Side-chain edits in a nanobody directed at a gliding motility-associated protein

The site on this bacterial target, a gliding motility-associated C-terminal domain-containing protein, posed a problem of mixed chemistry. Its strands and loops placed aromatic and aliphatic side chains beside basic and polar ones, so a binder had to cover nonpolar surface without stranding charges or hydrogen-bonding groups. All structures and binding outcomes here were computed, and none was measured in an assay.

Target sequence: MLICRIPEGISPNNDGFNDTFELKGYDVKSLKIYNRYGKLVYSSTNYADNWDGRSNNGDKLPVGTYYYHMIYNENAVKTGWVYVNY

Starting nanobody: QVQLQESGGGLVQAGGSLRLSCAASGNIDNIILIGWYRQAPGKERELVASIYVDGDIHYADSVKGRFTISRDNAKNTVYLQMNSLKPEDTAVYYCAAVVFRGLLLVAGGPNLKDYWGQGTQVTVSS

Structure prediction before any mutation:
């Protein structure tokens, strides 16, 4: 499977482009998203490429940089950041 | 800085049990998870189990149902209970903490940083 570059930003404004955090080529078992204060704002198991910048409660998150921790392809781990701007 | 000290490794017969401990000290307030990794000779280090500060737990498929990770917050210690041990579980086991550094940012540094213990040997005889 080809592994694509992880996006550095999403723009969840429902225009059909960059609306969700797509992790194509990764079999993501666990995805955790943290805000700039280190607070968990989104968590998913068996991630389905569908995080649209909302918390698990459905609340729209503020514009800014978020930090992810993911477990993928069974037991590989990756961290990084993603910018959310509507 | 975070320091991690593993203990509880040793030699055990197949089918036996061991409990590993990982004591965290130092600037531990920003730990987001603690995990156990293992590395067998000639193999890459692999994640075995992790426990997030929110309580969520992940296990590698190869240990699911046999290993249990838990946390004692009063002691800042994470445990790995390893039951039904097999010779293929033989490895050095490492404790690792992932720490969020956003509130203490320095220019050019990563916002999530790993800290590693020195490892503890687990040997399972056939």

Residues are numbered sequentially along each chain, not by an antibody scheme. Edits always refer to the binder. Each variant was compared with its parent, the best design up to that point.

V98A/L103F, set against the starting design, was predicted to bind far worse. In CDR3, V98 had packed against target H69, while L103 only grazed target R36. The variant could not be placed reliably. Alanine may have left a gap beside the histidine, although the bulkier phenylalanine could also have interfered.

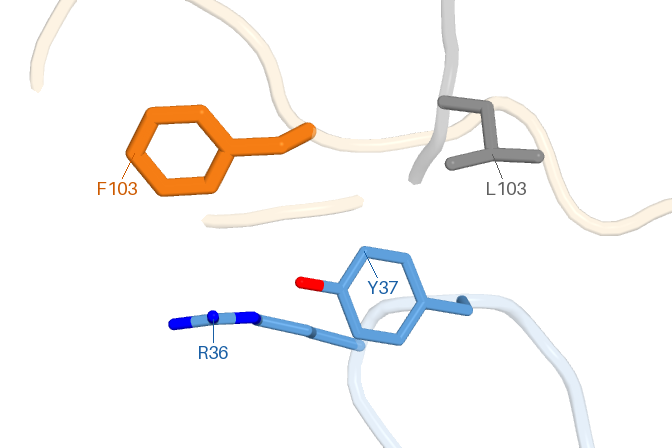
L103F near target R36 and Y37, overlaid on the parent's pose, with the old side chain gray, the new one orange and target residues blue. In every panel, a dashed line is a polar contact in that particular model; the discussion ignores those that don't recur across predictions.

I32R/V98N appeared in the model to impair binding severely. CDR1 residue I32 had rested on target Y34, and V98 on target H69. No dependable pose emerged, possibly because both nonpolar contacts were handed to side chains that are costly to remove from water.

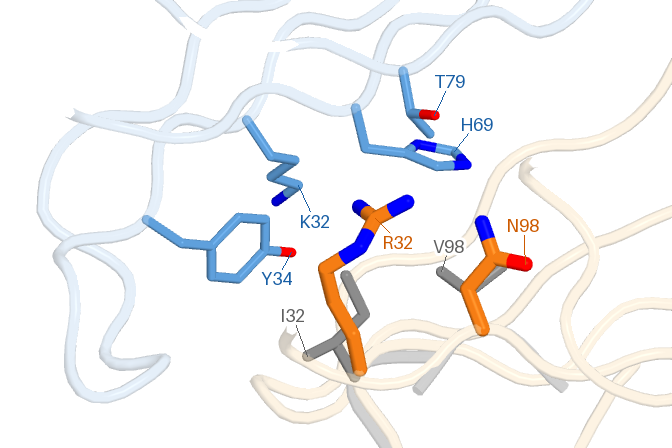
I32R/V98N overlaid on the parent's pose, with target K32, Y34, H69 and T79.

Per the model, I32M/N111W probably weakened recognition greatly. Besides changing the contact with target Y34, it replaced a CDR3 asparagine that both packed against and hydrogen-bonded to target Y67. The arrangement was uncertain, but tryptophan may have been too large for that position.

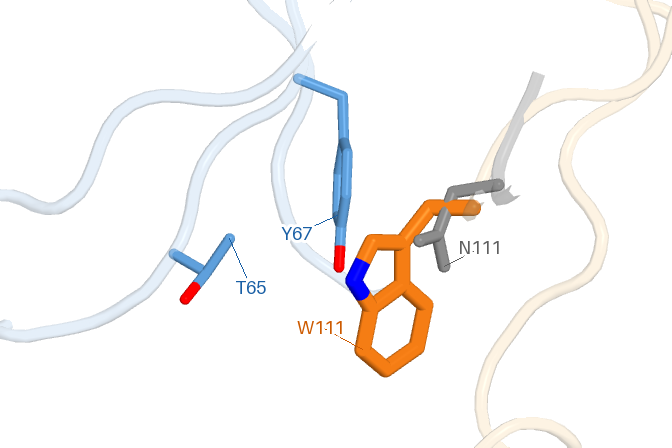
N111W beside target T65 and Y67.

I32F/Y52T sharply reduced predicted binding and left the pose unresolved. In CDR2, Y52 had hydrogen-bonded to target S30 and H69 and packed against target K32 and H69. Threonine probably lacked the reach for these contacts, though a ring at position 32 might also have fitted poorly against target Y34.

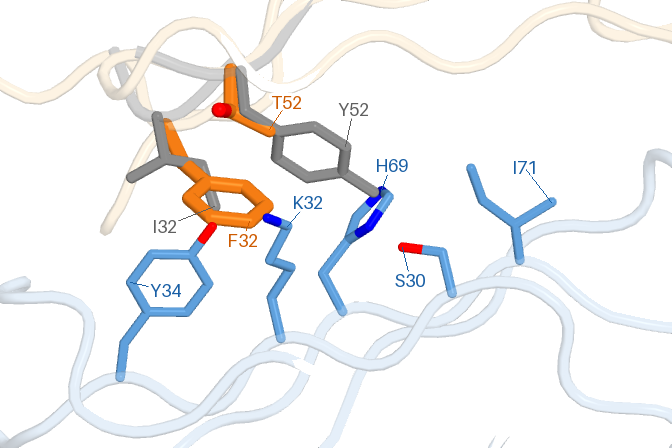
Y52T/I32F overlaid on the parent's pose, with target S30, K32, Y34, H69 and I71.

With F100L/G102N, predicted affinity fell below the parent's. The CDR3 ring of F100 had lain against target R36, Y37, G38 and Y67, while G102 merely brushed target R36. With no trustworthy pose, a poorer fit of leucine could not be distinguished from the loss of glycine's flexibility.

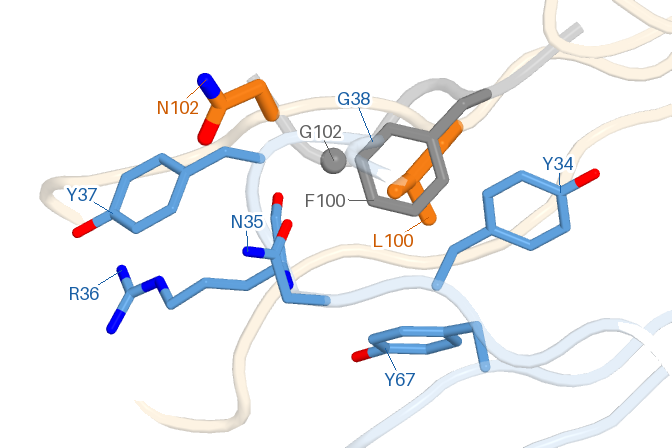
F100L/G102N with target residues 34 to 38 and Y67.

For L103P/P110R against the parent, the predicted advantage went to the variant. Where L103 had hardly reached target R36, P103 packed against target Y37, and binder L105 gained packing on target Y67. Position 110 made no steady contact before or after. Relocating a proline may have reshaped CDR3 favorably, and both edits were carried forward.

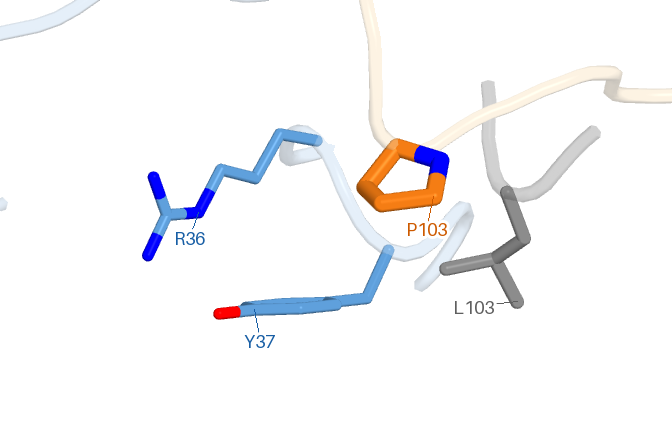
L103P beside target R36 and Y37.

D56Y/F100H was modeled as much more weakly binding, with no reliable placement. In CDR2, D56 had packed against target K32 and formed a salt bridge with it. Tyrosine removed that charge, while histidine put a smaller, more polar ring where F100 had met the target loop and Y67. Either could have been costly.

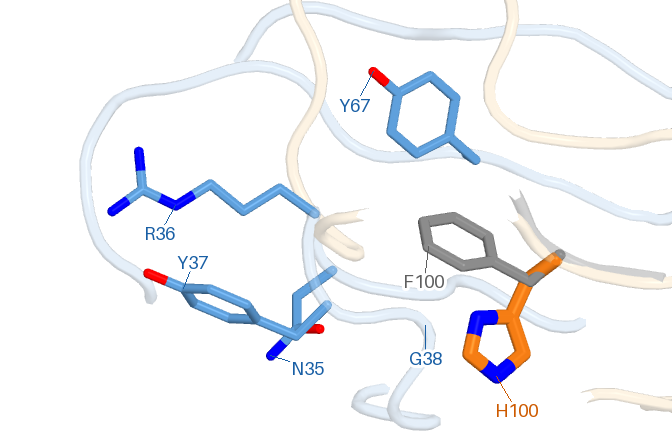
F100H overlaid on the parent's pose, with target residues 35 to 38 and Y67.

According to the model, F100R/G109S probably damaged recognition badly. G109 in CDR3 had only skimmed target Y67 and W81, whereas F100 had packed broadly. The pose was indeterminate, but an arginine close to target R36 would plausibly have traded that packing for charge repulsion.

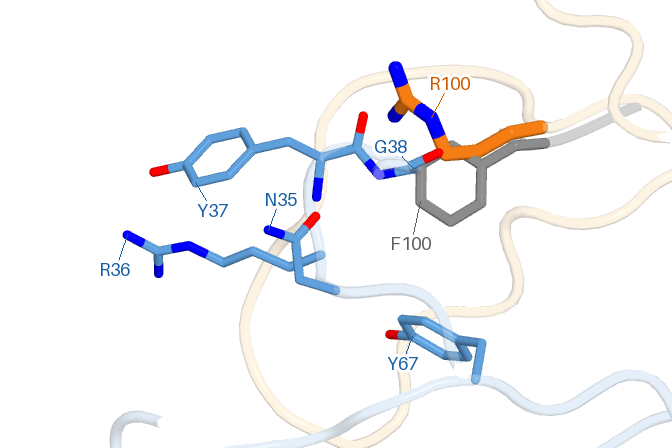
F100R overlaid on the parent's pose, with target residues 35 to 38 and Y67.

Y52F/F100M lowered predicted binding. F52 kept the packing on target K32 and H69 but, lacking a hydroxyl, lost the hydrogen bonds to target S30 and H69. M100 held target G38 and Y67 while releasing R36 and Y37. Binder framework residues E46 and L47 also lost their contacts with target N75.

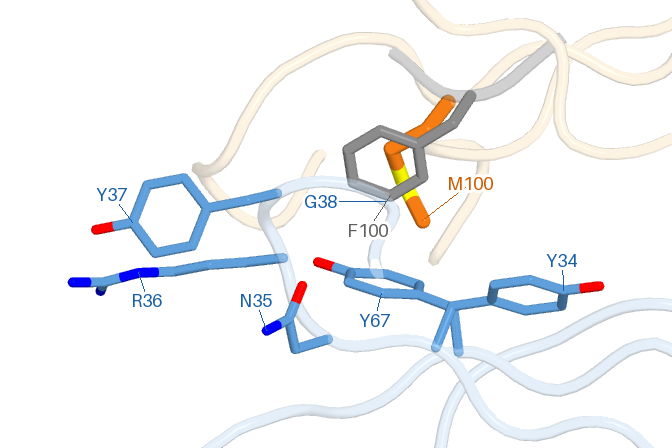
F100M with target residues 34 to 38 and Y67.

With L33N/F100M, predicted affinity rose above the parent's. N33 in CDR1 packed against target H69 as leucine had, M100 again narrowed its contacts to target G38 and Y67, and binder L47 gained a backbone-to-backbone hydrogen bond with target N75. Since the preceding variant shared F100M, the contrast suggested that the Y52 hydroxyl mattered, that N33 helped, or both. This variant became the parent.

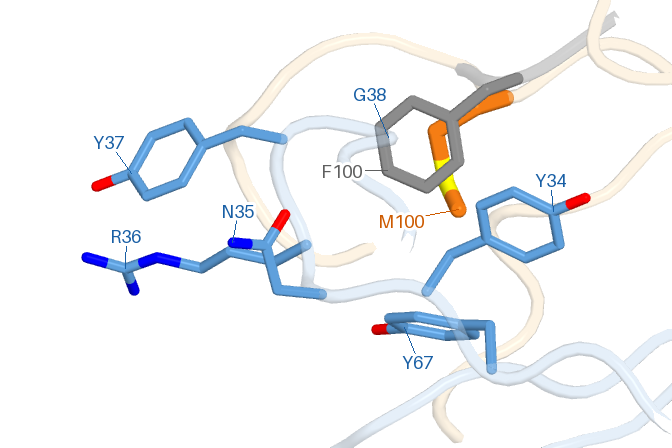
F100M among target Y34, N35, R36, Y37, G38 and Y67.

Comparing M100V/N111P with the parent, the prediction favored the parent. The shorter valine kept target G38 but no longer reached target Y67. P111 retained asparagine's packing on Y67 and added target G80 and W81. These additions apparently did not offset the lost reach or the constraint proline placed on the loop.

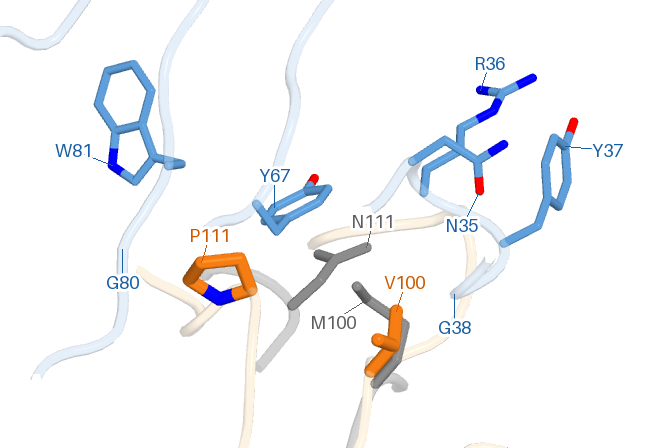
M100V/N111P with target residues 35 to 38, Y67, G80 and W81.

N33S/R101Q appeared to cause a large loss of modeled binding, and no credible pose was found. N33 had packed against target H69, while R101 in CDR3 had only fringe contact with target R36. Serine may have been too short to cover the histidine as leucine and asparagine had.

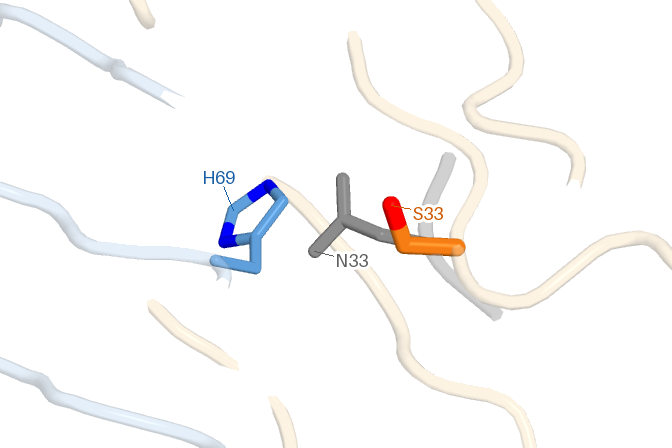
N33S beside target H69.

Per the model, P103V/G109K probably left recognition intact. V103 added target R36 to the existing contact with target Y37, and K109 packed on target W81, where glycine had only grazed Y67. The contacts did not explain why this extra packing brought no gain, and the parent was kept.

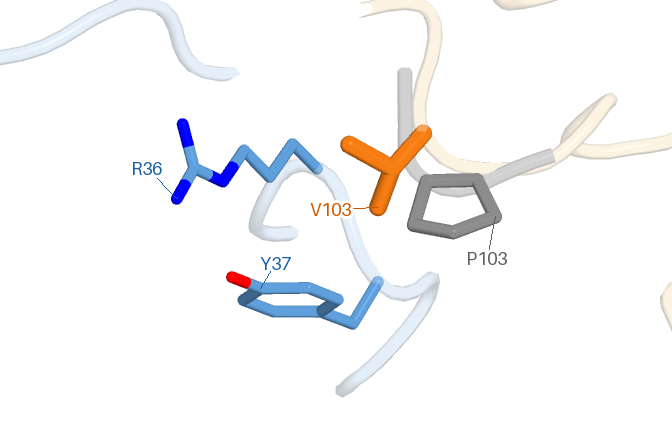
P103V beside target R36 and Y37.

D54Y/M100N cut predicted binding steeply and gave no dependable arrangement. It removed the salt bridge between D54 in CDR2 and target K32, and put a short amide where methionine had packed against target G38 and Y67. Both losses were plausible causes.

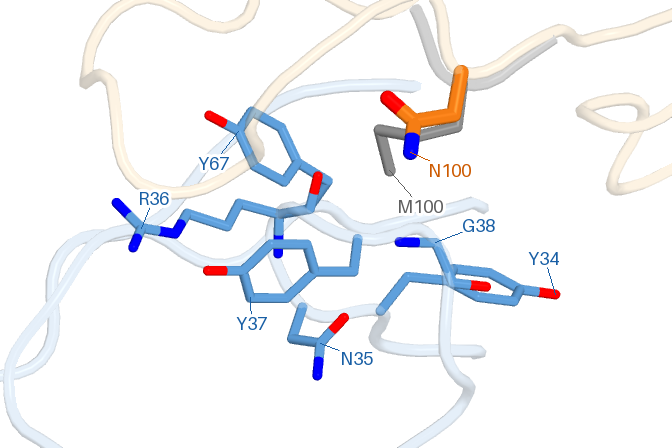
M100N overlaid on the parent's pose, with target residues 34 to 38 and Y67.

With G102P/L105P, predicted affinity stayed about level. G102 had no steady target contact, L105 by then only brushed target R36, and neither proline engaged the target. This part of CDR3 seemed to tolerate stiffening, but the edits were not adopted.

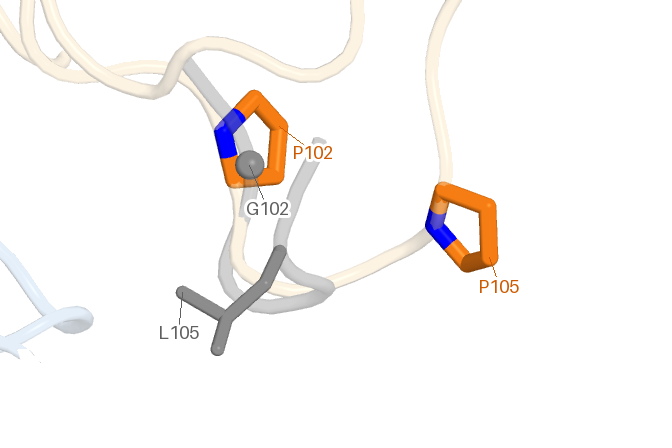
L105P/G102P, with the parent overlaid on the new pose and no target residue close enough to draw.

For R101E/N111D against the parent, the predicted advantage lay with the variant. E101 gave up a marginal contact with target R36, and D111 loosened the packing on target Y67. The gains came elsewhere in CDR3: L104 packed against target R36 and Y37, and R110 hydrogen-bonded to the backbone of target R36, although P103 lost target Y37. A less positive loop may have settled more readily beside the target's arginine. Both edits were carried forward.

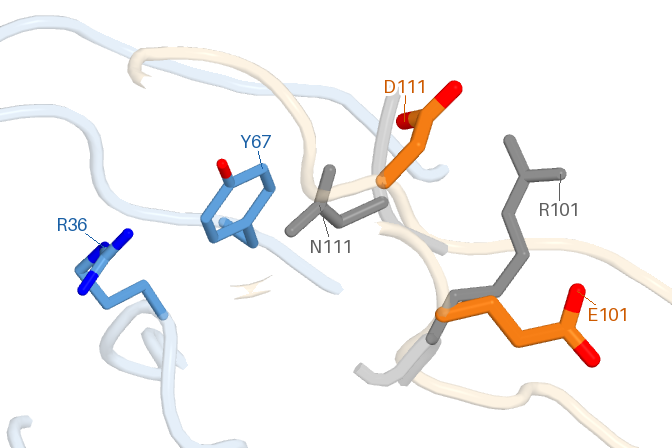
N111D/R101E with target R36 and Y67.

I32P/H58Y appeared in the model to impair binding. P32 still packed on target Y34, and Y58 in CDR2 kept histidine's packing on target I71 while adding a hydrogen bond to target N75. Binder N30 also gained a hydrogen bond to the backbone of target Y37. The contacts did not account for the decline, though proline may have strained CDR1.

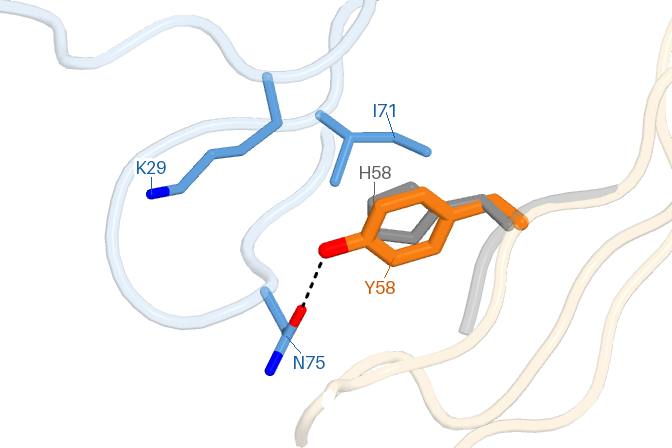
H58Y with target K29, I71 and N75.

The best design overall combined L33N, F100M, R101E, L103P, P110R and N111D. It had a confidently modeled interface and was predicted to bind far better than the starting nanobody.

Final design: QVQLQESGGGLVQAGGSLRLSCAASGNIDNIINIGWYRQAPGKERELVASIYVDGDIHYADSVKGRFTISRDNAKNTVYLQMNSLKPEDTAVYYCAAVVMEGPLLVAGGRDLKDYWGQGTQVTVSS

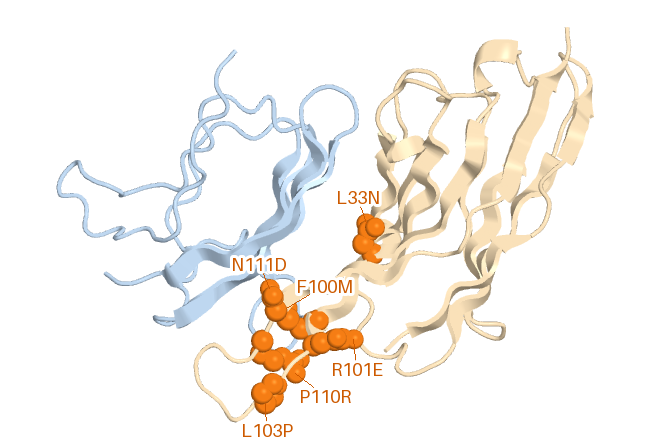
The final complex, with the target pale blue, the binder pale orange and side chains that differ from the start shown as orange spheres.

Because edits came in pairs, the preferences at single positions remained inferences. Along the target's strands, the predictions favored binder Y52 with its hydroxyl directed at S30 and H69, and the acidic D54 and D56 paired with target K32. They also favored retaining binder I32 on target Y34 and H58 on target I71. The framework contributed as well, with binder E46 and L47 at target N75, and binder Y37 and L47 on target V77.

In CDR3, the predictions favored methionine or phenylalanine at position 100, both able to span target G38 and Y67. Binder L104 covered target R36 and Y37, L112 covered target Y67 and T79, and R110 bridged the R36 backbone and Y67, accompanied by acidic residues at binder positions 101 and 111. The changes to avoid, on these predictions, were removing either aspartate or the Y52 hydroxyl, replacing I32 or V98, shrinking position 33 to serine, and putting a branched aliphatic, polar or charged side chain at position 100. Added contacts alone did not ensure better predicted binding.